A minibinder for a Flavobacterium DUF4377 protein

Our starting design is a helical minibinder of 74 residues: SEEAFKRYVRALVDIVIAEVDNVLKNHPDLSEETRALFITLKKELEDAAKNSPDYGLIYAMAKYIQREIKKQLQ

Its target is a DUF4377 domain-containing protein from an unclassified Flavobacterium: MKSTSVSLFLALFVTLITSCSNCEDDGINVDNVAIQYRINIDEPIIAEVQYKNAAGELISEKIAGQTIHWFRTEFIDEKFLAYKKVKFYNVSSGPVNYTLRLFVDGNMIQKKEGSISPESEVTDELQYSVLD

Predicted structure:
């Protein structure tokens, strides 16, 4: 009676320890690469941004003005085609300058600059193959 | 264990959010761009912690923000 209870308790304890240690090593990968999309512009004329998320889905965001620094970060662990597309509506009377950048683990790997003529609409995009 | 990892990650998220809030409050010398970056990263972490079942992802986000804080305050 008493020996059986002690043995059962020890077997449960060993089972718990064994299960936890193996579970922690399986299926949890924290070695992701951080992909960061950046858009910077002198005036808040970003109308819409589309970007590819970590799942490969194209996400669309309509921008309600006032944004001159736009960032999104995605964490990937496999081959990934980074993509973003931005639409600008320059309603001002002067040209507006912008920068599109892509960062991989905090390092800039692409940069594209442009200017938007007064009273014009411009669309631009950036694409890069990561972990190929 | 899986439950122990989830508890750790939830605690880490709270710590990192507090770290970002401290940086934004106590470092007025940061550029407007850097401040916007931290506001965005905090928002992304909060949204993931609320909506994502992937604790490995949430952990990676939290650790990335800590590394970015260290980099920017050098």
């Amino acid at each position: 009676m008493k020996s059986t209870s002690v043995s059962l308790f020890l077997a449960l304890f060993v089972t718990l320890i064994t299960s936890c240690s193996n579970c922690e090593d399986d299926g949890i990968n924290v070695d992701n690469v951080a992909i960061q999309y950046r858009i910077n512009i002198d005036e808040p004329i970003i109308a819409e941004v589309q970007y590819k998320n970590a799942a490969g889905e194209l996400i669309s965001e309509k921008i309600a003005g006032q944004t001159i620094h736009w960032f999104r970060t995605e964490f990937i662990d496999e081959k990934f085609l980074a993509y973003k597309k931005v639409k600008f509506y320059n309603v001002s009377s002067g040209p507006v300058n912008y920068t599109l950048r892509l960062f991989v683990d905090g390092n800039m790997i692409q940069k594209k600059e442009g200017s938007i003529s007064p009273e014009s609409e411009v669309t631009d995009e950036l694409q890069y193959s990561v972990l190929d | 264990s899986e439950e122990a990892f989830k508890r750790y990650v939830r605690a880490l998220v709270d710590i990192v959010i507090a770290e970002v809030d401290n940086v934004l409050k106590n470092h007025p010398d940061l550029s407007e761009e850097t401040r916007a970056l931290f506001i965005t990263l905090k928002k992304e972490l909060e949204d993931a912690a609320k909506n994502s079942p992937d604790y490995g992802l949430i952990y990676a986000m939290a650790k990335y923000i800590q590394r970015e804080i260290k980099k920017q305050l050098q």

The binder's second helix lies along the target strand bearing His69, Phe71 and Thr73, and forms salt bridges with target Arg38 and Arg101. Helix 3 covers target Asn32, Ala34 and Phe75, while helix 1 meets a target loop at Ile28. All structures and binding outcomes here are computed, not measured. Each candidate carries substitutions in the binder and is compared with the reference, the best design so far.

Q: What happens with T40N in helix 2 and G56K in helix 3?

A: The pair is predicted to boost binding greatly and becomes the reference. Like threonine, binder Asn40 rests against target Phe71, but its amide also hydrogen-bonds to that residue's backbone. Position 56 only grazes the target, before and after. The binder shifts, bringing its Tyr8 and Tyr59 into hydrogen bonds with target Asp26. Neither substitution can be credited alone.

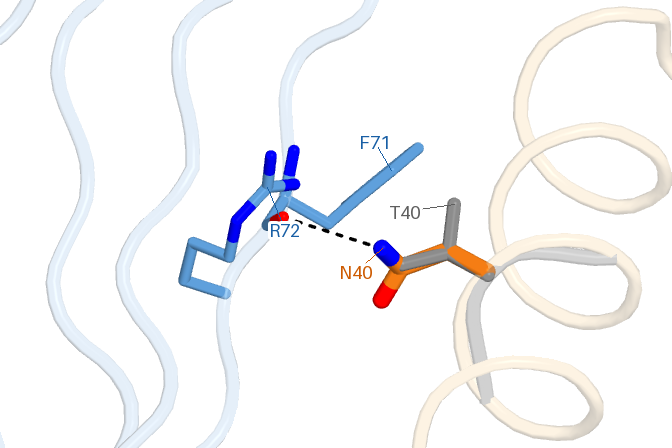
T40N near target Phe71 and Arg72, with the old side chain gray, the new orange and target residues blue. Throughout, dashed lines are the polar contacts of just the one model drawn; some don't hold up in repeat predictions, and the text doesn't count them.

Q: What about I15V in helix 1?

A: The score is essentially unchanged, so the reference stays. Isoleucine has no consistent partner, and the smaller valine meets target Phe13 to no evident advantage.

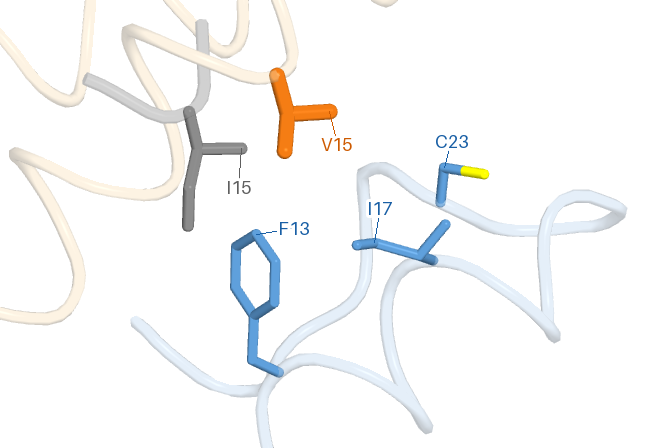
I15V with target Phe13, Ile17 and Cys23.

Q: How do E33H and L37V, both in helix 2, fare?

A: This candidate scores far below the reference. Binder Glu33 normally pairs with target Arg38 and Arg101 and hydrogen-bonds to target Asn40, while binder Leu37 leans on target Phe71. The candidate cannot be placed reliably, plausibly because it lacks both the negative charge and leucine's reach.

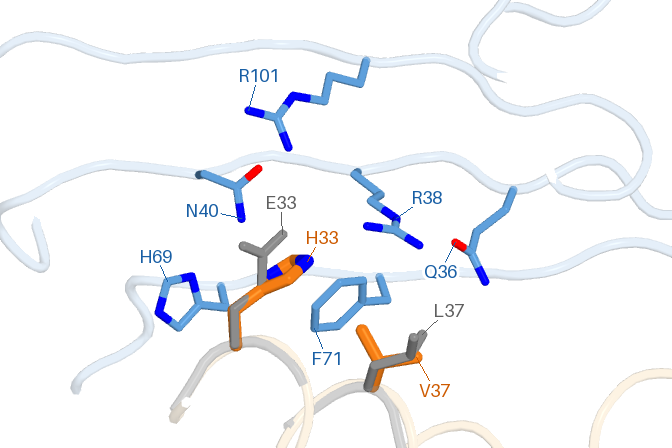
E33H and L37V overlaid on the reference pose, near target Arg38, Phe71 and Arg101.

Q: What does E68W do in helix 3?

A: Its predicted effect is strongly negative. Glutamate only brushes target Arg38, whereas tryptophan lies against it and target Phe103. The added contact does not explain the loss, though removing an acid near arginine may contribute.

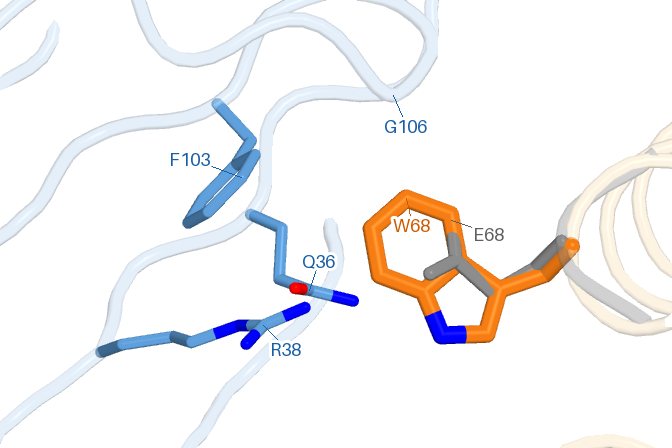
E68W with target Arg38 and Phe103.

Q: Suppose helix 1 receives F5Y and Y8K?

A: The candidate underperforms in silico. Binder Tyr8 hydrogen-bonds to target Asp26 and rests on Ile28, but lysine finds no lasting partner. Binder position 5 also loosens from target Ile28, so weaker aromatic coverage of this loop is a likely cause.

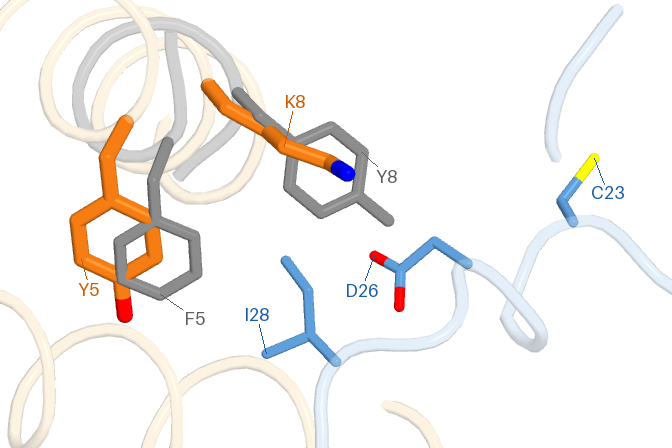
F5Y and Y8K with target Asp26 and Ile28.

Q: Where do E33Y and E44M in helix 2 take us?

A: Far below the reference in score. No dependable binding arrangement emerges. Tyrosine cannot reproduce the salt bridges of binder Glu33, and methionine is poorly suited to replace the hydrogen bond from binder Glu44 to the backbone of target Thr73. Either loss could matter.

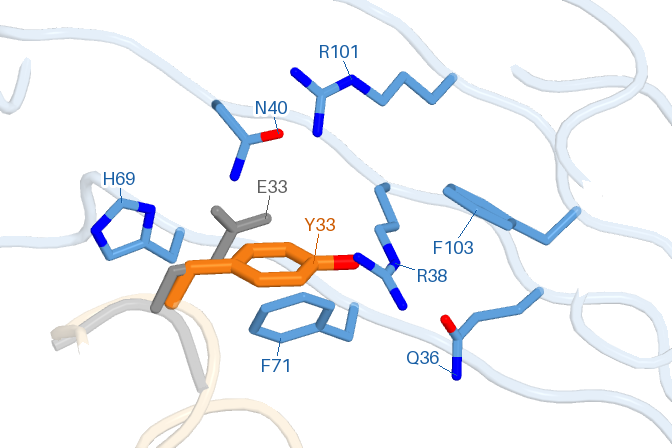
E33Y overlaid on the reference pose, near target Arg38, His69 and Arg101.

Q: And E44Y in helix 2 with Y59F in helix 3?

A: Together they are predicted to diminish binding sharply. Binder Tyr44 touches target Thr73 without glutamate's bond to its backbone. Binder Phe59 still covers target Ile28 and Val30 but lacks the hydroxyl that bonds to Asp26. Binder Tyr8 and Asn40 lose hydrogen bonds too, suggesting that packing cannot make up for this polar network.

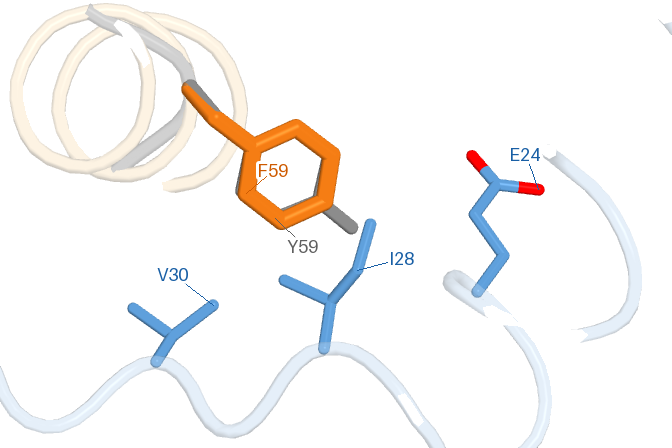
Y59F with target Glu24, Ile28 and Val30.

Q: What follows from E32Y and E33L, neighbours in helix 2?

A: The candidate is far inferior by the score. Its placement is uncertain, so new contacts cannot be read. Both original glutamates touch target His69, and leucine offers no charge to the target arginines, a probable part of the cost.

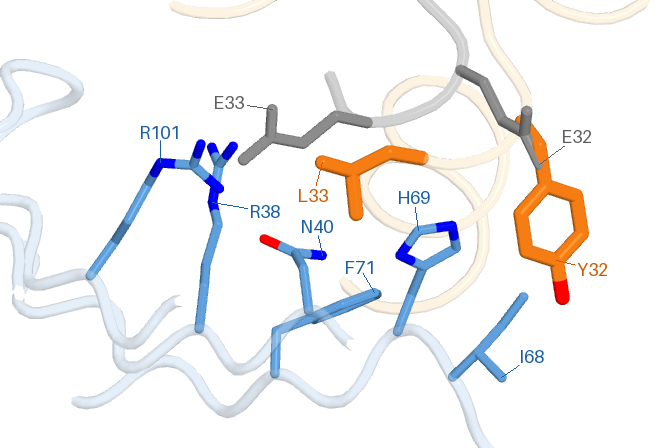
E32Y and E33L with target Arg38, His69 and Arg101.

Q: How about L41N in helix 2 plus Y59L in helix 3?

A: The predicted effect is about neutral, and neither is kept. Position 41 remains peripheral. Binder Leu59 holds target Val30 but gives up Asp26 and Ile28. Elsewhere, some contacts with target His69 and Phe71 fade while binder Glu44 engages target Thr73 more fully, so gains may offset losses.

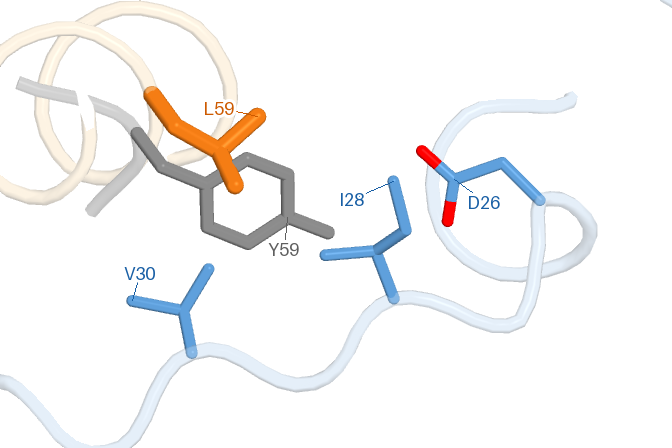
Y59L with target Asp26, Ile28 and Val30.

Q: What would you expect from E33D in helix 2 and K63G in helix 3?

A: The pair underperforms heavily in silico, yielding no trustworthy pose. Aspartate keeps the charge but may be too short to reach the target arginines. Binder Lys63 only skims the target around Asp26, yet glycine could destabilize its helix. We cannot separate these explanations.

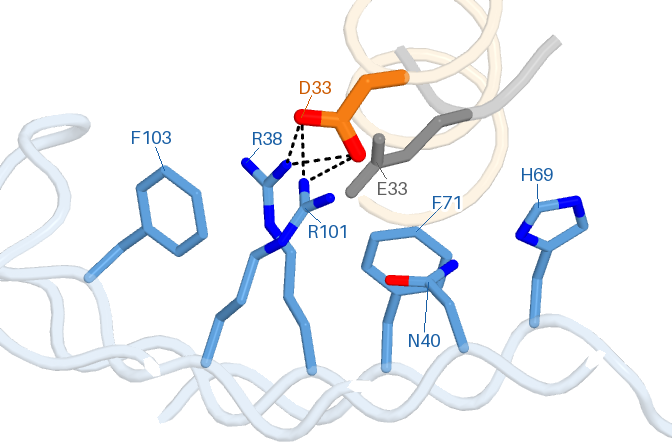
E33D with target Arg38, Asn40 and Arg101.

Q: What does N40L do in helix 2?

A: It scores below the reference. Leucine preserves packing against target Phe71 but cannot hydrogen-bond to its backbone, and binder Glu44 loses its bond to the backbone of target Thr73. This suggests that asparagine's amide matters along this strand.

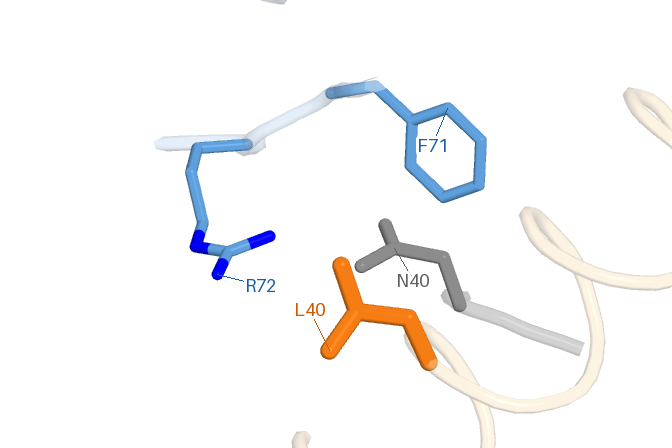
N40L with target Phe71 and Arg72.

Q: What if F5Y in helix 1 accompanies E32A in helix 2?

A: The candidate scores about level, and the reference stands. Binder position 5 lets go of target Ile28, and position 32 nearly leaves target His69, while binder Lys63 picks up target Val30. The two original contacts seem dispensable, which points to Y8K as the likelier problem in the earlier pairing with F5Y.

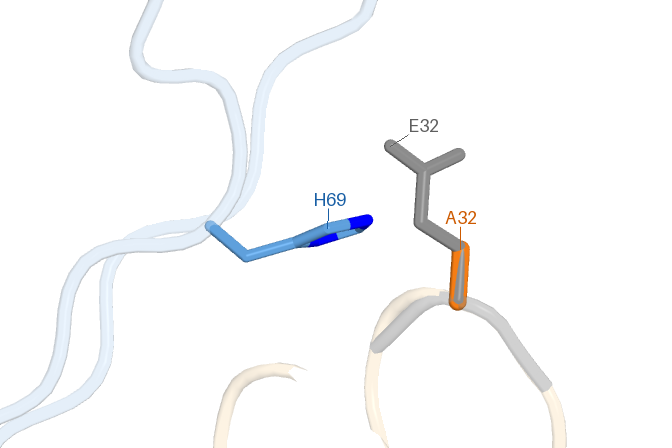
E32A with target His69.

Q: How does E33Q alone, in helix 2, compare?

A: It is predicted to diminish binding greatly, and no reliable complex is modelled. Glutamine has nearly glutamate's shape and can still form hydrogen bonds, but it is neutral. This is our clearest evidence that the charge facing target Arg38 and Arg101 matters.

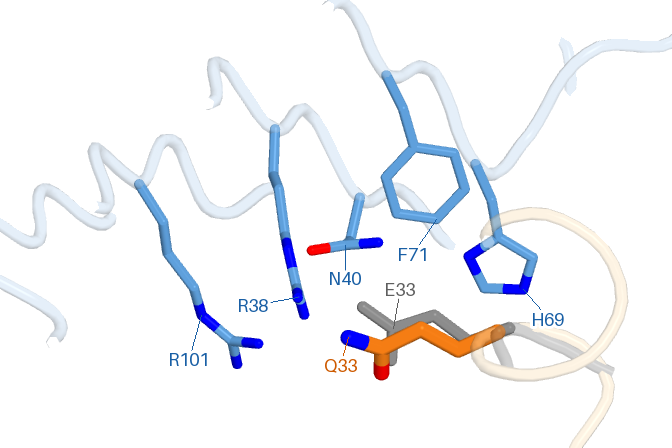
E33Q overlaid on the reference pose, near target Arg38, Asn40 and Arg101.

Q: What comes of M61Y in helix 3?

A: It outperforms the reference by a wide margin in silico and replaces it. Tyrosine retains methionine's contact with target Phe75, and also lies against Thr73 and hydrogen-bonds to its backbone. Binder Asn40 and Glu44 gain hydrogen bonds to target Arg72 and Thr73, respectively, although binder Glu33 loses target Arg38 and Phe71. A ring tipped with a hydroxyl seems to suit a strand offering both nonpolar surface and accessible backbone.

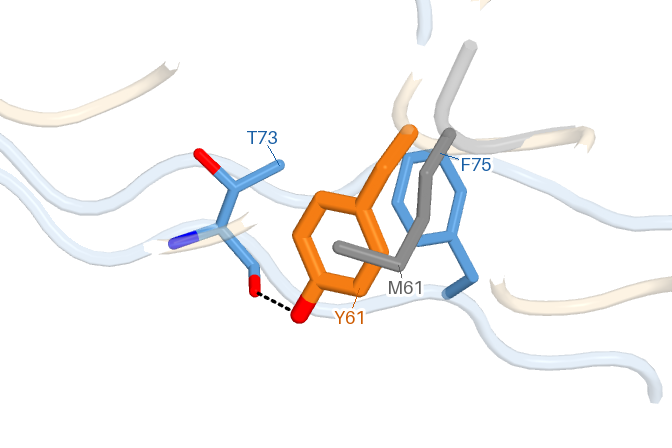
M61Y with target Thr73 and Phe75.

Q: What about E44R in helix 2?

A: The predicted effect is large and negative. Binder Glu44 now nestles against target Arg72 and bonds to both the backbone and side chain of Thr73. With arginine the binder finds no convincing position, perhaps because the longer, positive side chain disrupts those bonds and repels target Arg72.

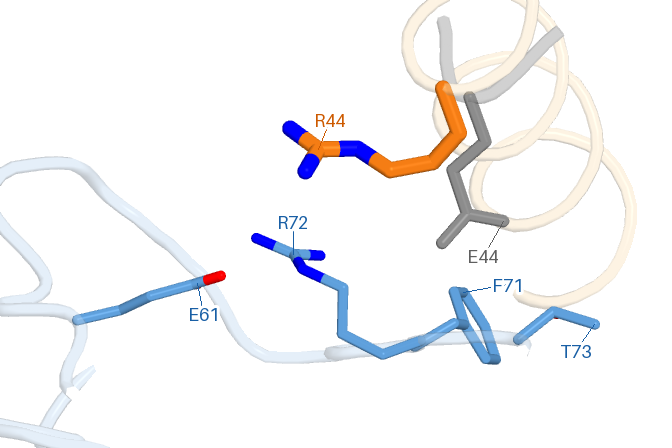
E44R with target Phe71, Arg72 and Thr73.

Q: How do E33Y and E44M in helix 2 fare on this reference?

A: They again score far below. This time contacts can be read: binder Tyr33 hydrogen-bonds to target Arg38 and touches Asn40, His69 and Phe71, but the salt bridge to Arg101 is gone. Binder Met44 meets target Thr73 without hydrogen bonds. The new contacts apparently cannot replace what the two acids provide.

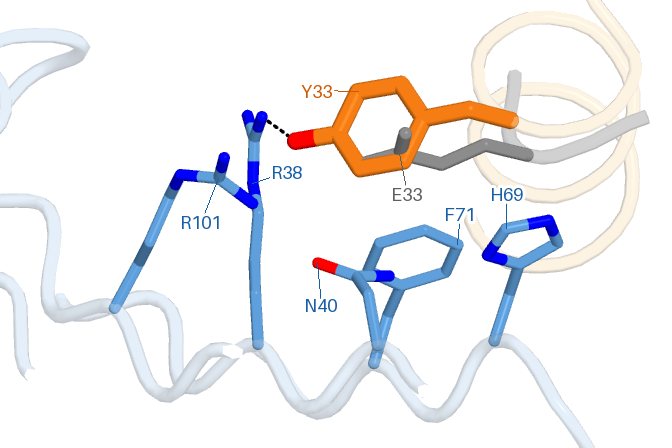
E33Y with target Arg38, His69, Phe71 and Arg101.

The best design overall carries T40N, G56K and M61Y, has a confidently predicted interface and scores far above the start: SEEAFKRYVRALVDIVIAEVDNVLKNHPDLSEETRALFINLKKELEDAAKNSPDYKLIYAYAKYIQREIKKQLQ

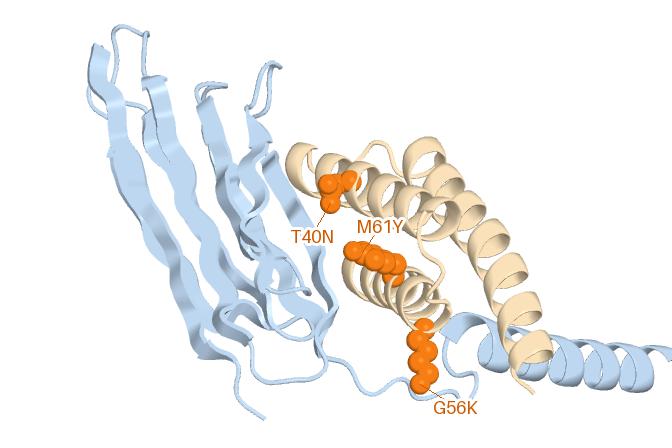
The final complex, with the target pale blue, the binder pale orange and the T40N, G56K and M61Y side chains as orange spheres.

For this target, the predictions favor side chains that both pack against and hydrogen-bond to the strand from Phe71 to Phe75: asparagine at binder position 40, glutamate at 44 and tyrosine at 61. They also favor glutamate at binder position 33, facing target Arg101. Binder Tyr8 and Tyr59 cover the target loop at Asp26 and Ile28, although leucine at 59 is tolerated in one pairing. The separate value of binder Lys56 is untested.

Binder positions 5, 15, 32 and 41 appear more forgiving. The predictions argue against neutralizing position 33, reversing the charge at 44, placing tryptophan at 68, or trading hydrogen bonds to the target strand for nonpolar contact alone.